# Antibody variants against the Fido domain of a Fic adenylyltransferase

Target, the Fido domain of protein adenylyltransferase Fic from *Nematostella vectensis*: ITIDDIIEIHRRVLGHAHPLEAGRYRSTQVFVSDHVPPAPEDLEKQMNAFNDWLLSKDPEILHPIEFAALSHYKLVYIHPFTDGNGRTARLLMNAILMRAGFPPVIIRFQDRHDYYEYLNQANHGDIRPFIRFVAR

Starting antibody Fv: VH: QVQLVQSGAEVKKPGSSVKVSCKASGGTFSGYPIHWVRQAPGQGLEWMGEIDTDYDMIDYNQRFKGRVTITADESTSTAYMELSSLRSEDTAVYYCARMNLKRSEIASVIWGQGTLVTVSS VL: DIVMTQTPLSLSVTPGQPASISCRSSQSLVNKHGVNALHWYLQKPGQSPQLLIYEASNRASGVPDRFSGSGSGTDFTLKISRVEAEDVGVYYCMQALELPLTFGQGTKLEIK

Predicted starting complex, target first:
Amino acid sequence: ITIDDIIEIHRRVLGHAHPLEAGRYRSTQVFVSDHVPPAPEDLEKQMNAFNDWLLSKDPEILHPIEFAALSHYKLVYIHPFTDGNGRTARLLMNAILMRAGFPPVIIRFQDRHDYYEYLNQANHGDIRPFIRFVAR
Amino acid sequence: QVQLVQSGAEVKKPGSSVKVSCKASGGTFSGYPIHWVRQAPGQGLEWMGEIDTDYDMIDYNQRFKGRVTITADESTSTAYMELSSLRSEDTAVYYCARMNLKRSEIASVIWGQGTLVTVSS
Amino acid sequence: DIVMTQTPLSLSVTPGQPASISCRSSQSLVNKHGVNALHWYLQKPGQSPQLLIYEASNRASGVPDRFSGSGSGTDFTLKISRVEAEDVGVYYCMQALELPLTFGQGTKLEIK
């Protein structure tokens, strides 16, 4: 899993709806609830650091479920695209899970408040609720 | 606060498409999904779908069988609803609404002013 | 789809008198947290809808205390203790338990 794979997923997510933005980093500052993602000029550096982290995983220490949850979270934290960040992150997470032999996680309508709440808790320093949500 | 300002009324022919915009003014969409609801003349409210731009959650009422496309542009705080293959029964006022119905917060629902779409030959 | 049925569909009330509107769902609206995902809206003539009651019984901000909601599961009631002229319009219940979100047919309130 690399940044090129993430960009290709995003191209497929947005290719029909927003063809000029598909696969391209945003050029504007955005806000996600009370989270302020990196400035546009920092996106390439942040995404390159994320790519280095993806390639450096240690299977002895980082369980595939934890790796999938962290990969999802790190992507939405950076929020590199104008649109499609959530769908891209969910597809990335499920690709990691399925490659490791786990079923994909489906976020049902009834579970959305928990999903949002746990991501918000991760933004405030505690990723563990989100990891547990993915593990169930 | 936040106000939702929709694009103006439209007259369309059967078989064409319409795209209605909904812009947040005095704030952003931050933290809340934008819903689309329509109301045919003299009729009740019908939910069409929703988008949550923070988490990229998009849902459609299957009654429209893929004729509805909902998108958003976070940089301009604008949501869009496109309805294709228009029929005379699609004549309605189309509303956007920002719905905060989260259990842990005081509920807040803000509706746009509505956009009349008339489909006639 | 969860079907929402309102009764009556039309109501004519003398000013100062109470009004009561029933909303029945085809299945329980209690979510996994024990909360009823049932909301009430008022659409005044020529206006967009506005939230009155959320989660069956909580008044939205700025809603007068003459409005109250009650009920649980499949049976819900909106009550107006003393109807005023400004209360004219169409009242809708809406369920938000599952997709698609669905509304009742509406109850038109008029002043005699």

Antibody residues carry the prefix H: (heavy) or L: (light), target residues carry none, and numbering is sequential along each chain. All structures and binding outcomes here are computed rather than measured.

The site spans the turn and helix from Asp83 to Arg90 and a stretch of aromatic and charged residues from Phe109 to Tyr116. The heavy-chain loop CDR-H2 reaches across both, while CDR-H3 and the light chain meet the second.

## 1. H:Tyr55Ile/L:Lys32Thr

In the starting design, H:Tyr55 rests against Tyr115, Tyr116 and Leu119, and L:Lys32 forms salt bridges with Asp111 and Asp114. Predicted binding holds steady after the swaps, so the starting design remains the current lead.

H:Ile55 contacts Arg112, Tyr115 and Tyr116, while L:Thr32 only grazes Arg108 and Gln110. Either both swaps are tolerated or their effects cancel.

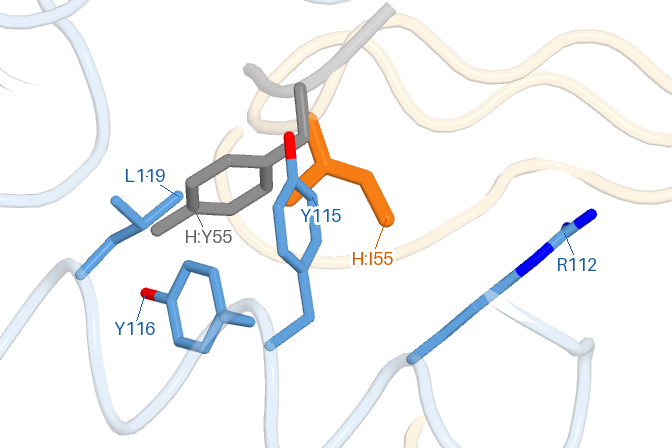
H:Tyr55Ile beside Arg112, Tyr115, Tyr116 and Leu119, with the old side chain gray, the new one orange and target residues blue. Here and below, any dashes link polar atoms that lie close in one sampled model; the description keeps to bonds found in a majority of the models.

## 2. H:Asp54Leu/L:Lys32Arg

H:Asp54 touches Val32, and L:Lys32 pairs with Asp111 and Asp114. The variant is expected to bind more strongly and becomes the current lead.

H:Leu54 lies against Tyr116, a plausible partner for a nonpolar side chain. L:Arg32 keeps the Asp111 salt bridge despite nearby Arg108 and Arg136. L:His33 gains a hydrogen bond to Asp114, and L:Leu97 meets Gln110. Either swap could supply the gain.

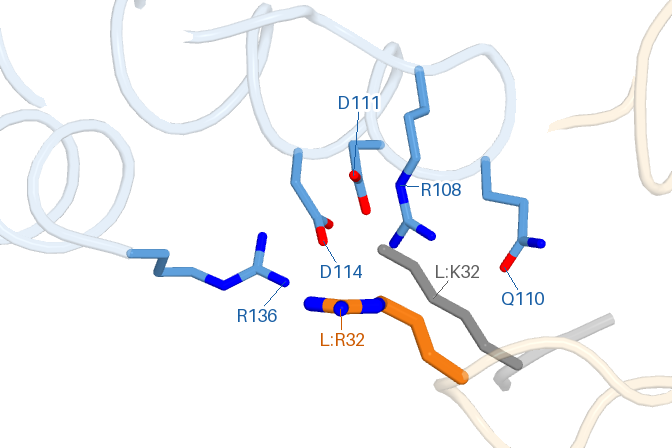
L:Lys32Arg with Arg108, Gln110, Asp111, Asp114 and Arg136.

## 3. H:Thr53Arg/H:Lys102Leu

H:Thr53 has no persistent target contact, and H:Lys102 leans on His113. In the computed comparison, the current lead keeps a slight advantage.

H:Arg53 forms a salt bridge with Asp83, and H:Leu102 touches His113 and Tyr116. However, H:Leu54 loses Tyr116, and H:Tyr55 loses Val76 and Tyr115. Poorer packing may offset the new charge pair.

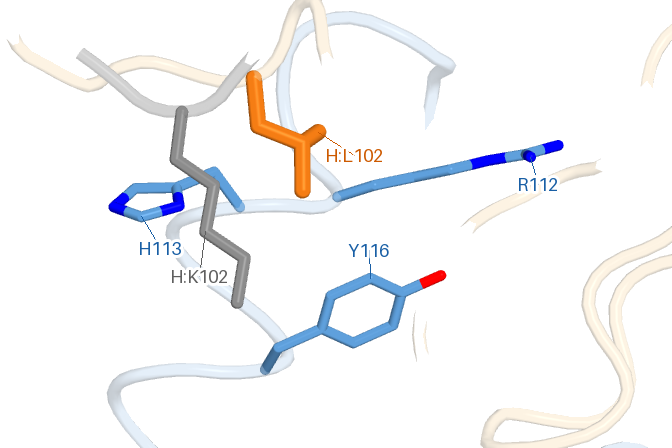
H:Lys102Leu with Arg112, His113 and Tyr116.

## 4. L:Leu97Thr

L:Leu97, in CDR-L3, sits against Gln110. Predicted affinity goes down, and leucine stays.

L:Thr97 only brushes Phe109 and Gln110, and H:Lys102 leaves His113. The shorter, more polar side chain probably covers this surface less well.

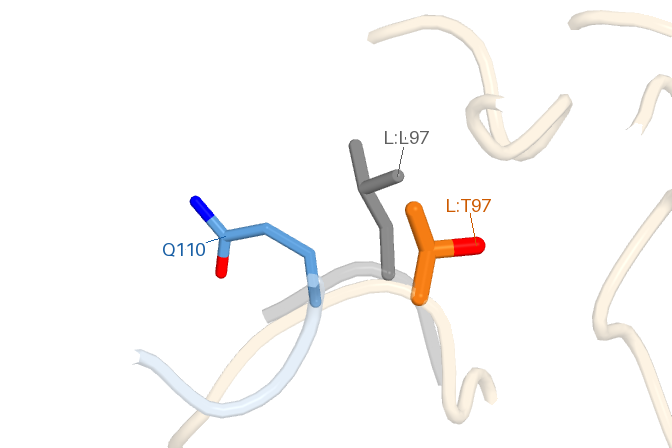
L:Leu97Thr beside Gln110.

## 5. H:Asp56Gln

H:Asp56 nestles against Gly84, Gly86 and Arg87, close to the like-charged Asp83. It forms a salt bridge with Arg87 and hydrogen-bonds to that residue's backbone. The modelled effect on binding is strongly detrimental, and the swap is dropped.

H:Gln56 occupies the same place and hydrogen-bonds to Asp83, but loses the polar links to Arg87. Backbone amides at the start of a helix often welcome an anion, so negative charge here seems worth more than relief from repulsion by Asp83.

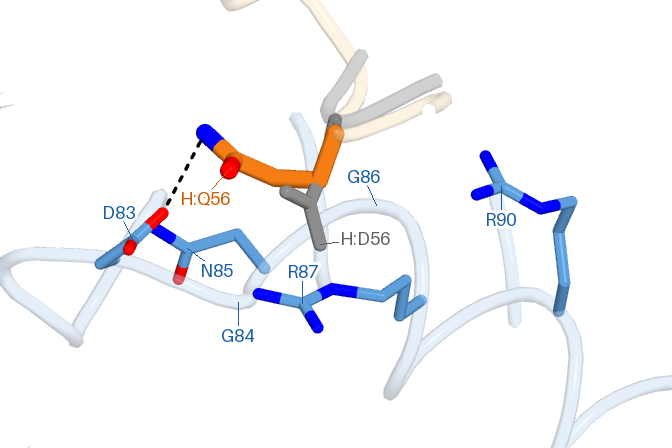
H:Asp56Gln with Asp83 through Arg87 and Arg90.

## 6. H:Met57Ile/L:Asn31Tyr

H:Met57 lies among Ile107, Arg112 and Tyr116, while L:Asn31 skims Gln110. Predicted binding worsens greatly, and neither swap is kept.

H:Ile57 no longer reaches Ile107, and L:Tyr31 finds no stable partner. Branched isoleucine may fit less well than long, flexible methionine, although the light-chain swap could also be responsible.

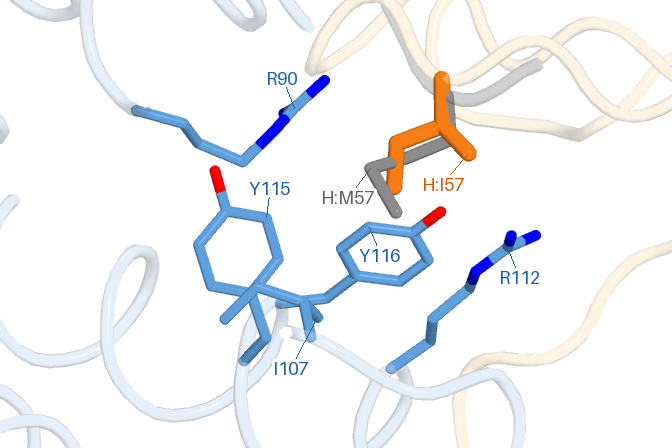
H:Met57Ile with Arg90, Ile107, Arg112, Tyr115 and Tyr116.

## 7. H:Asp56Glu

This swap lengthens the acidic side chain that pairs with Arg87 by one methylene. The variant is expected to bind more weakly than the current lead and is set aside.

H:Glu56 hydrogen-bonds to the backbone of Gly84, Asn85 and Gly86 but lacks the Arg87 salt bridge. The loss is smaller than with glutamine, suggesting that both charge and length matter.

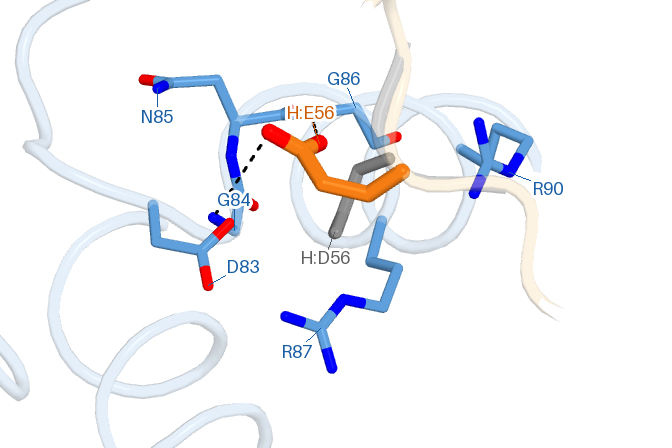
H:Asp56Glu with Asp83 through Arg87 and Arg90.

## 8. H:Gly31Lys/H:Leu54Lys

H:Gly31, in CDR-H1, makes no lasting target contact, and H:Leu54 rests on Tyr116. The predicted advantage goes to the current lead, which stays.

H:Lys31 remains unengaged, and H:Lys54 touches Ser33 instead of Tyr116. Neighboring H:Tyr55 loses Val76, Tyr115 and Leu119. Disturbed nonpolar packing is a likely cause, though the swaps are not separated here.

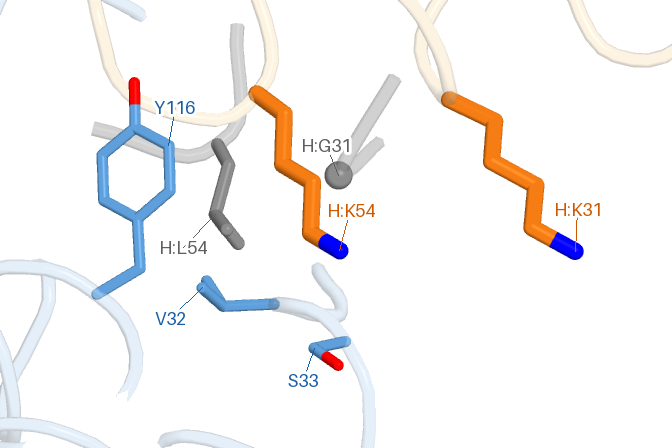
H:Gly31Lys/H:Leu54Lys with Val32, Ser33 and Tyr116.

## 9. H:Asp52Trp/H:Asp56Gln/L:Leu97Ser

H:Asp52 hydrogen-bonds to Tyr116, H:Asp56 pairs with Arg87, and L:Leu97 contacts Gln110. Predicted affinity falls sharply, and the variant is discarded.

The antibody cannot be placed reliably on the target, so contacts offer no explanation. H:Asp56Gln is very costly alone, and the share of the other swaps is unknown.

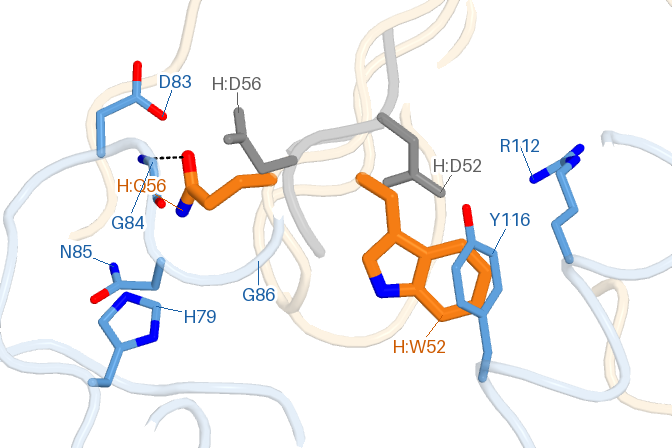
H:Asp52Trp/H:Asp56Gln with His79, Asp83 through Gly86, Arg112 and Tyr116.

## 10. H:Asp52Gln/H:Tyr55Leu/L:Arg32Lys

H:Asp52 bonds to Tyr116, and L:Arg32 pairs with Asp111. H:Tyr55 touches Val32, Val76, Tyr115, Tyr116 and Leu119. The computed effect on binding is neutral, leaving the current lead in place.

H:Gln52 disengages, H:Leu55 settles against Arg112, Tyr115 and Tyr116, and L:Lys32 pairs with Asp111 and Asp114. The hydrogen bond from H:Asp52 appears dispensable, unless the other swaps compensate.

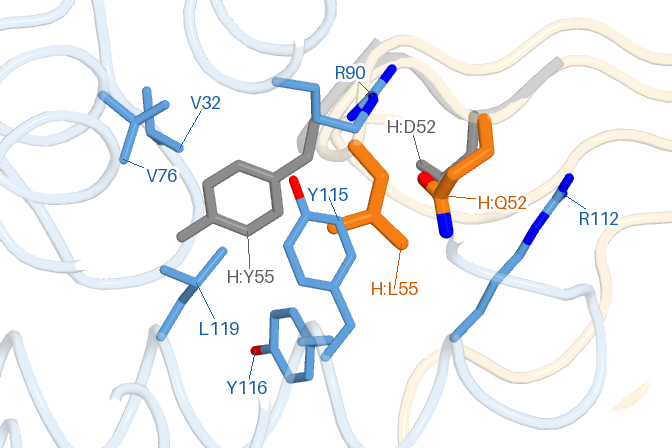
H:Asp52Gln/H:Tyr55Leu with Val32, Val76, Arg112, Tyr115, Tyr116 and Leu119.

## 11. H:Thr53Arg/H:Tyr55Leu/H:Lys102Leu

H:Thr53 lacks a regular partner, H:Tyr55 covers the patch around Tyr115 and Tyr116, and H:Lys102 touches His113. Predicted binding improves, and this variant becomes the current lead.

H:Arg53 pairs with Asp83, H:Leu55 contacts Arg112, Tyr115 and Tyr116, and H:Leu102 meets Phe109 and His113. H:Asp56 gains a hydrogen bond to the Gly86 backbone, while H:Asp52 loses its bond to Tyr116. Only H:Tyr55Leu distinguishes this sequence from variant 3, so leucine is favored in this setting. Its smaller size may let the loop accommodate the new salt bridge without sacrificing packing.

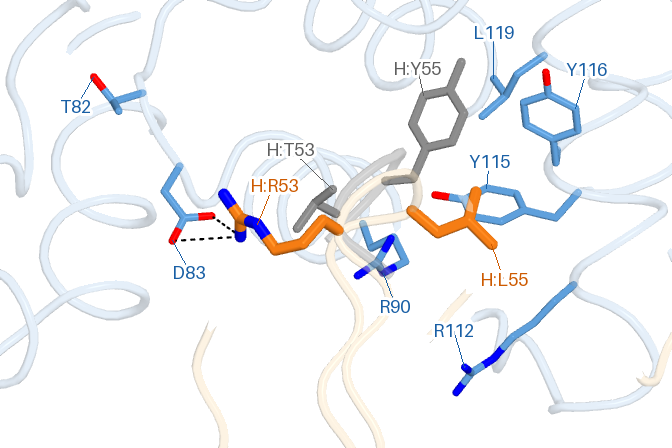
H:Thr53Arg/H:Tyr55Leu with Asp83, Arg90, Arg112, Tyr115 and Tyr116.

## 12. H:Leu55Tyr/H:Leu102Tyr/L:Arg32Ser

H:Leu55 lies against Arg112, Tyr115 and Tyr116, and H:Leu102 against Phe109 and His113. L:Arg32 pairs with Asp111. Weaker binding is expected, so the current lead stands.

H:Tyr55 trades Arg112 for Val76 and Leu119, H:Tyr102 misses Phe109, and H:Asp56 loses its Gly86 hydrogen bond. L:Ser32 hydrogen-bonds to Asp111 and, through its backbone, Gln110, but cannot form a salt bridge. Any of these changes may contribute.

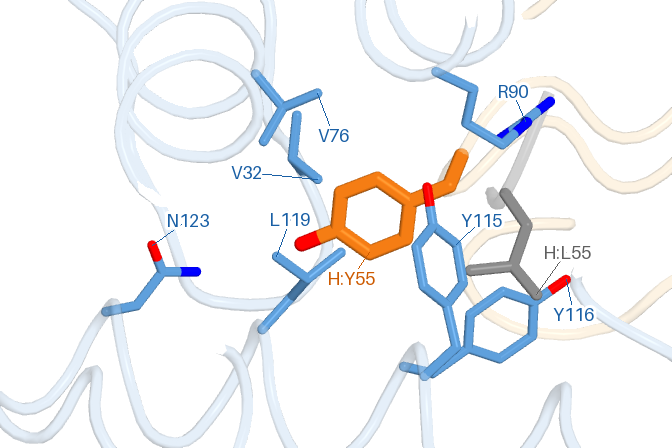
H:Leu55Tyr with Val76, Arg90, Tyr115, Tyr116 and Leu119.

## 13. H:Gly31Lys

H:Gly31, which has no consistent target contact, is now swapped alone. The prediction gives a slight advantage to the variant, which becomes the current lead.

H:Lys31 also lacks a stable partner, so contacts do not explain the gain. The result does point to H:Leu54Lys as the likelier liability in variant 8.

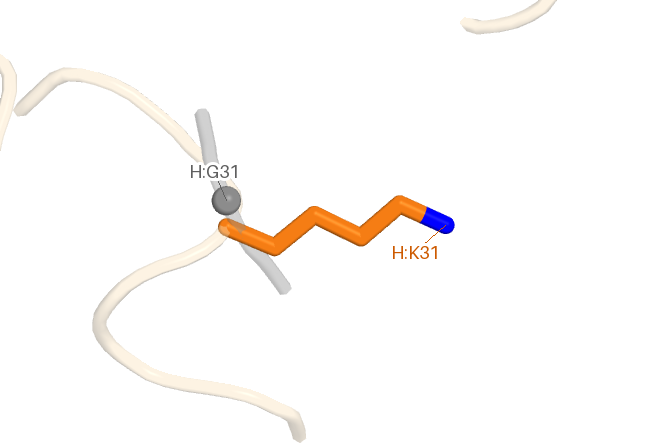
H:Gly31Lys, with no target residue near enough to be drawn.

## 14. H:Asp56Thr

H:Asp56 hydrogen-bonds to the backbone of Gly86 and Arg87 and retains its Arg87 salt bridge. Predicted affinity drops steeply, and aspartate stays.

H:Thr56 makes only marginal contact with Gly86, Arg87 and Arg90. Threonine presumably lacks both the charge and the reach that this pocket favors.

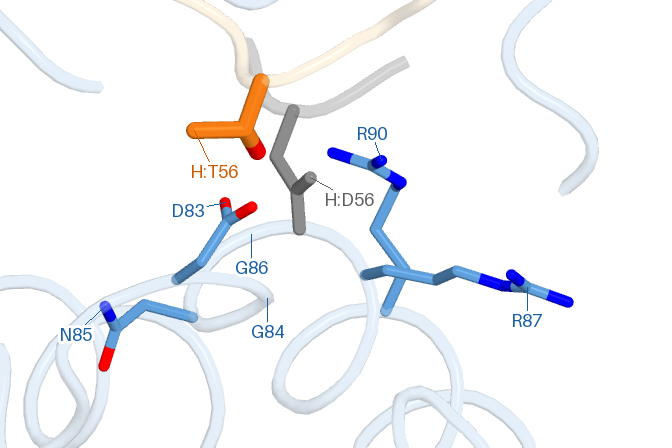
H:Asp56Thr with Asp83 through Arg87 and Arg90.

## 15. H:Leu55Tyr/L:Arg32Ser

H:Leu55 contacts Arg112, Tyr115 and Tyr116, while L:Arg32 pairs with Asp111 and lies against Arg136. The modelled effect on binding is highly unfavorable, and neither swap is retained.

H:Tyr55 reaches Leu119 but gives up Arg112 and Tyr115, and L:Ser32 keeps only a backbone hydrogen bond to Gln110. Altered packing and the lost salt bridge may both matter, although variant 1 tolerates a neutral residue at L:32 alongside H:Ile55.

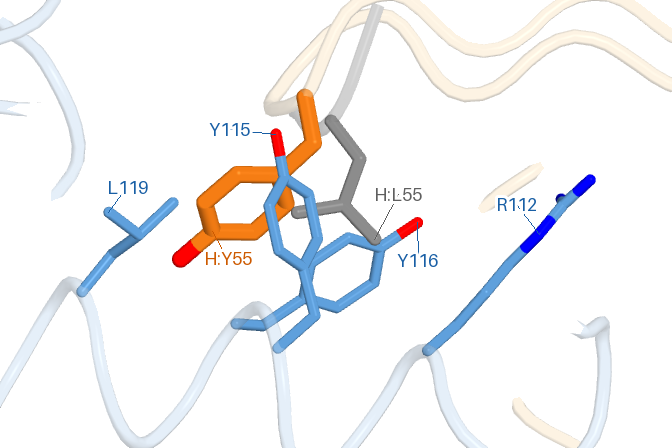
H:Leu55Tyr with Arg112, Tyr115, Tyr116 and Leu119.

## Final design

Variant 13 is the best overall and is predicted to bind far better than the starting design. It carries H:Gly31Lys/H:Thr53Arg/H:Asp54Leu/H:Tyr55Leu/H:Lys102Leu/L:Lys32Arg.

Final sequence: VH: QVQLVQSGAEVKKPGSSVKVSCKASGGTFSKYPIHWVRQAPGQGLEWMGEIDRLLDMIDYNQRFKGRVTITADESTSTAYMELSSLRSEDTAVYYCARMNLLRSEIASVIWGQGTLVTVSS VL: DIVMTQTPLSLSVTPGQPASISCRSSQSLVNRHGVNALHWYLQKPGQSPQLLIYEASNRASGVPDRFSGSGSGTDFTLKISRVEAEDVGVYYCMQALELPLTFGQGTKLEIK

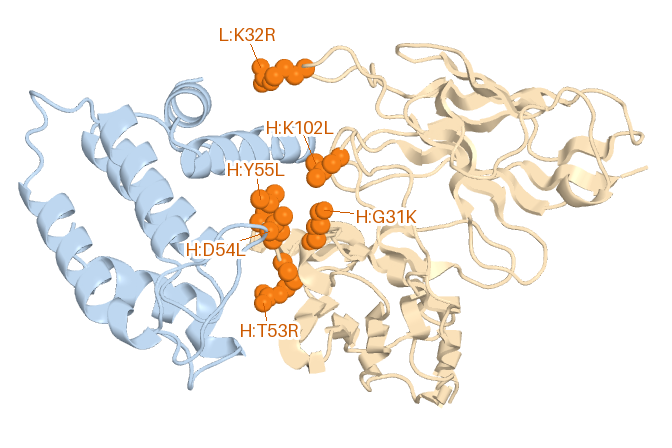
The final complex, with the target pale blue, the antibody pale orange and side chains that differ from the start as orange spheres.

## What this target wants from a binder

The predictions most clearly favor aspartate at H:56, where a short, negative side chain meets Arg87 and the adjoining backbone. Around it they favor leucines at H:54 and H:55 against Tyr116, methionine at H:57 reaching Ile107, and arginine at H:53 opposite Asp83. The combination of H:Arg53 and H:Leu102 is favored with leucine at H:55, but not with tyrosine. H:Glu50 and H:Asp59 form salt bridges with Arg112, though no variant tests them.

On the light chain, the predictions favor leucine at L:97 against Gln110. The preferred design also places L:Arg32 opposite Asp111, with the untested L:His33 at Asp114 and L:Leu99 and L:Leu101 on Phe109.

The swaps to avoid are neutral or longer side chains at H:56 and a small polar one at L:97. Lysine at H:54, isoleucine at H:57, tyrosine at L:31 and serine at L:32 also accompany weaker predicted binding, but each is seen only in combination with other swaps.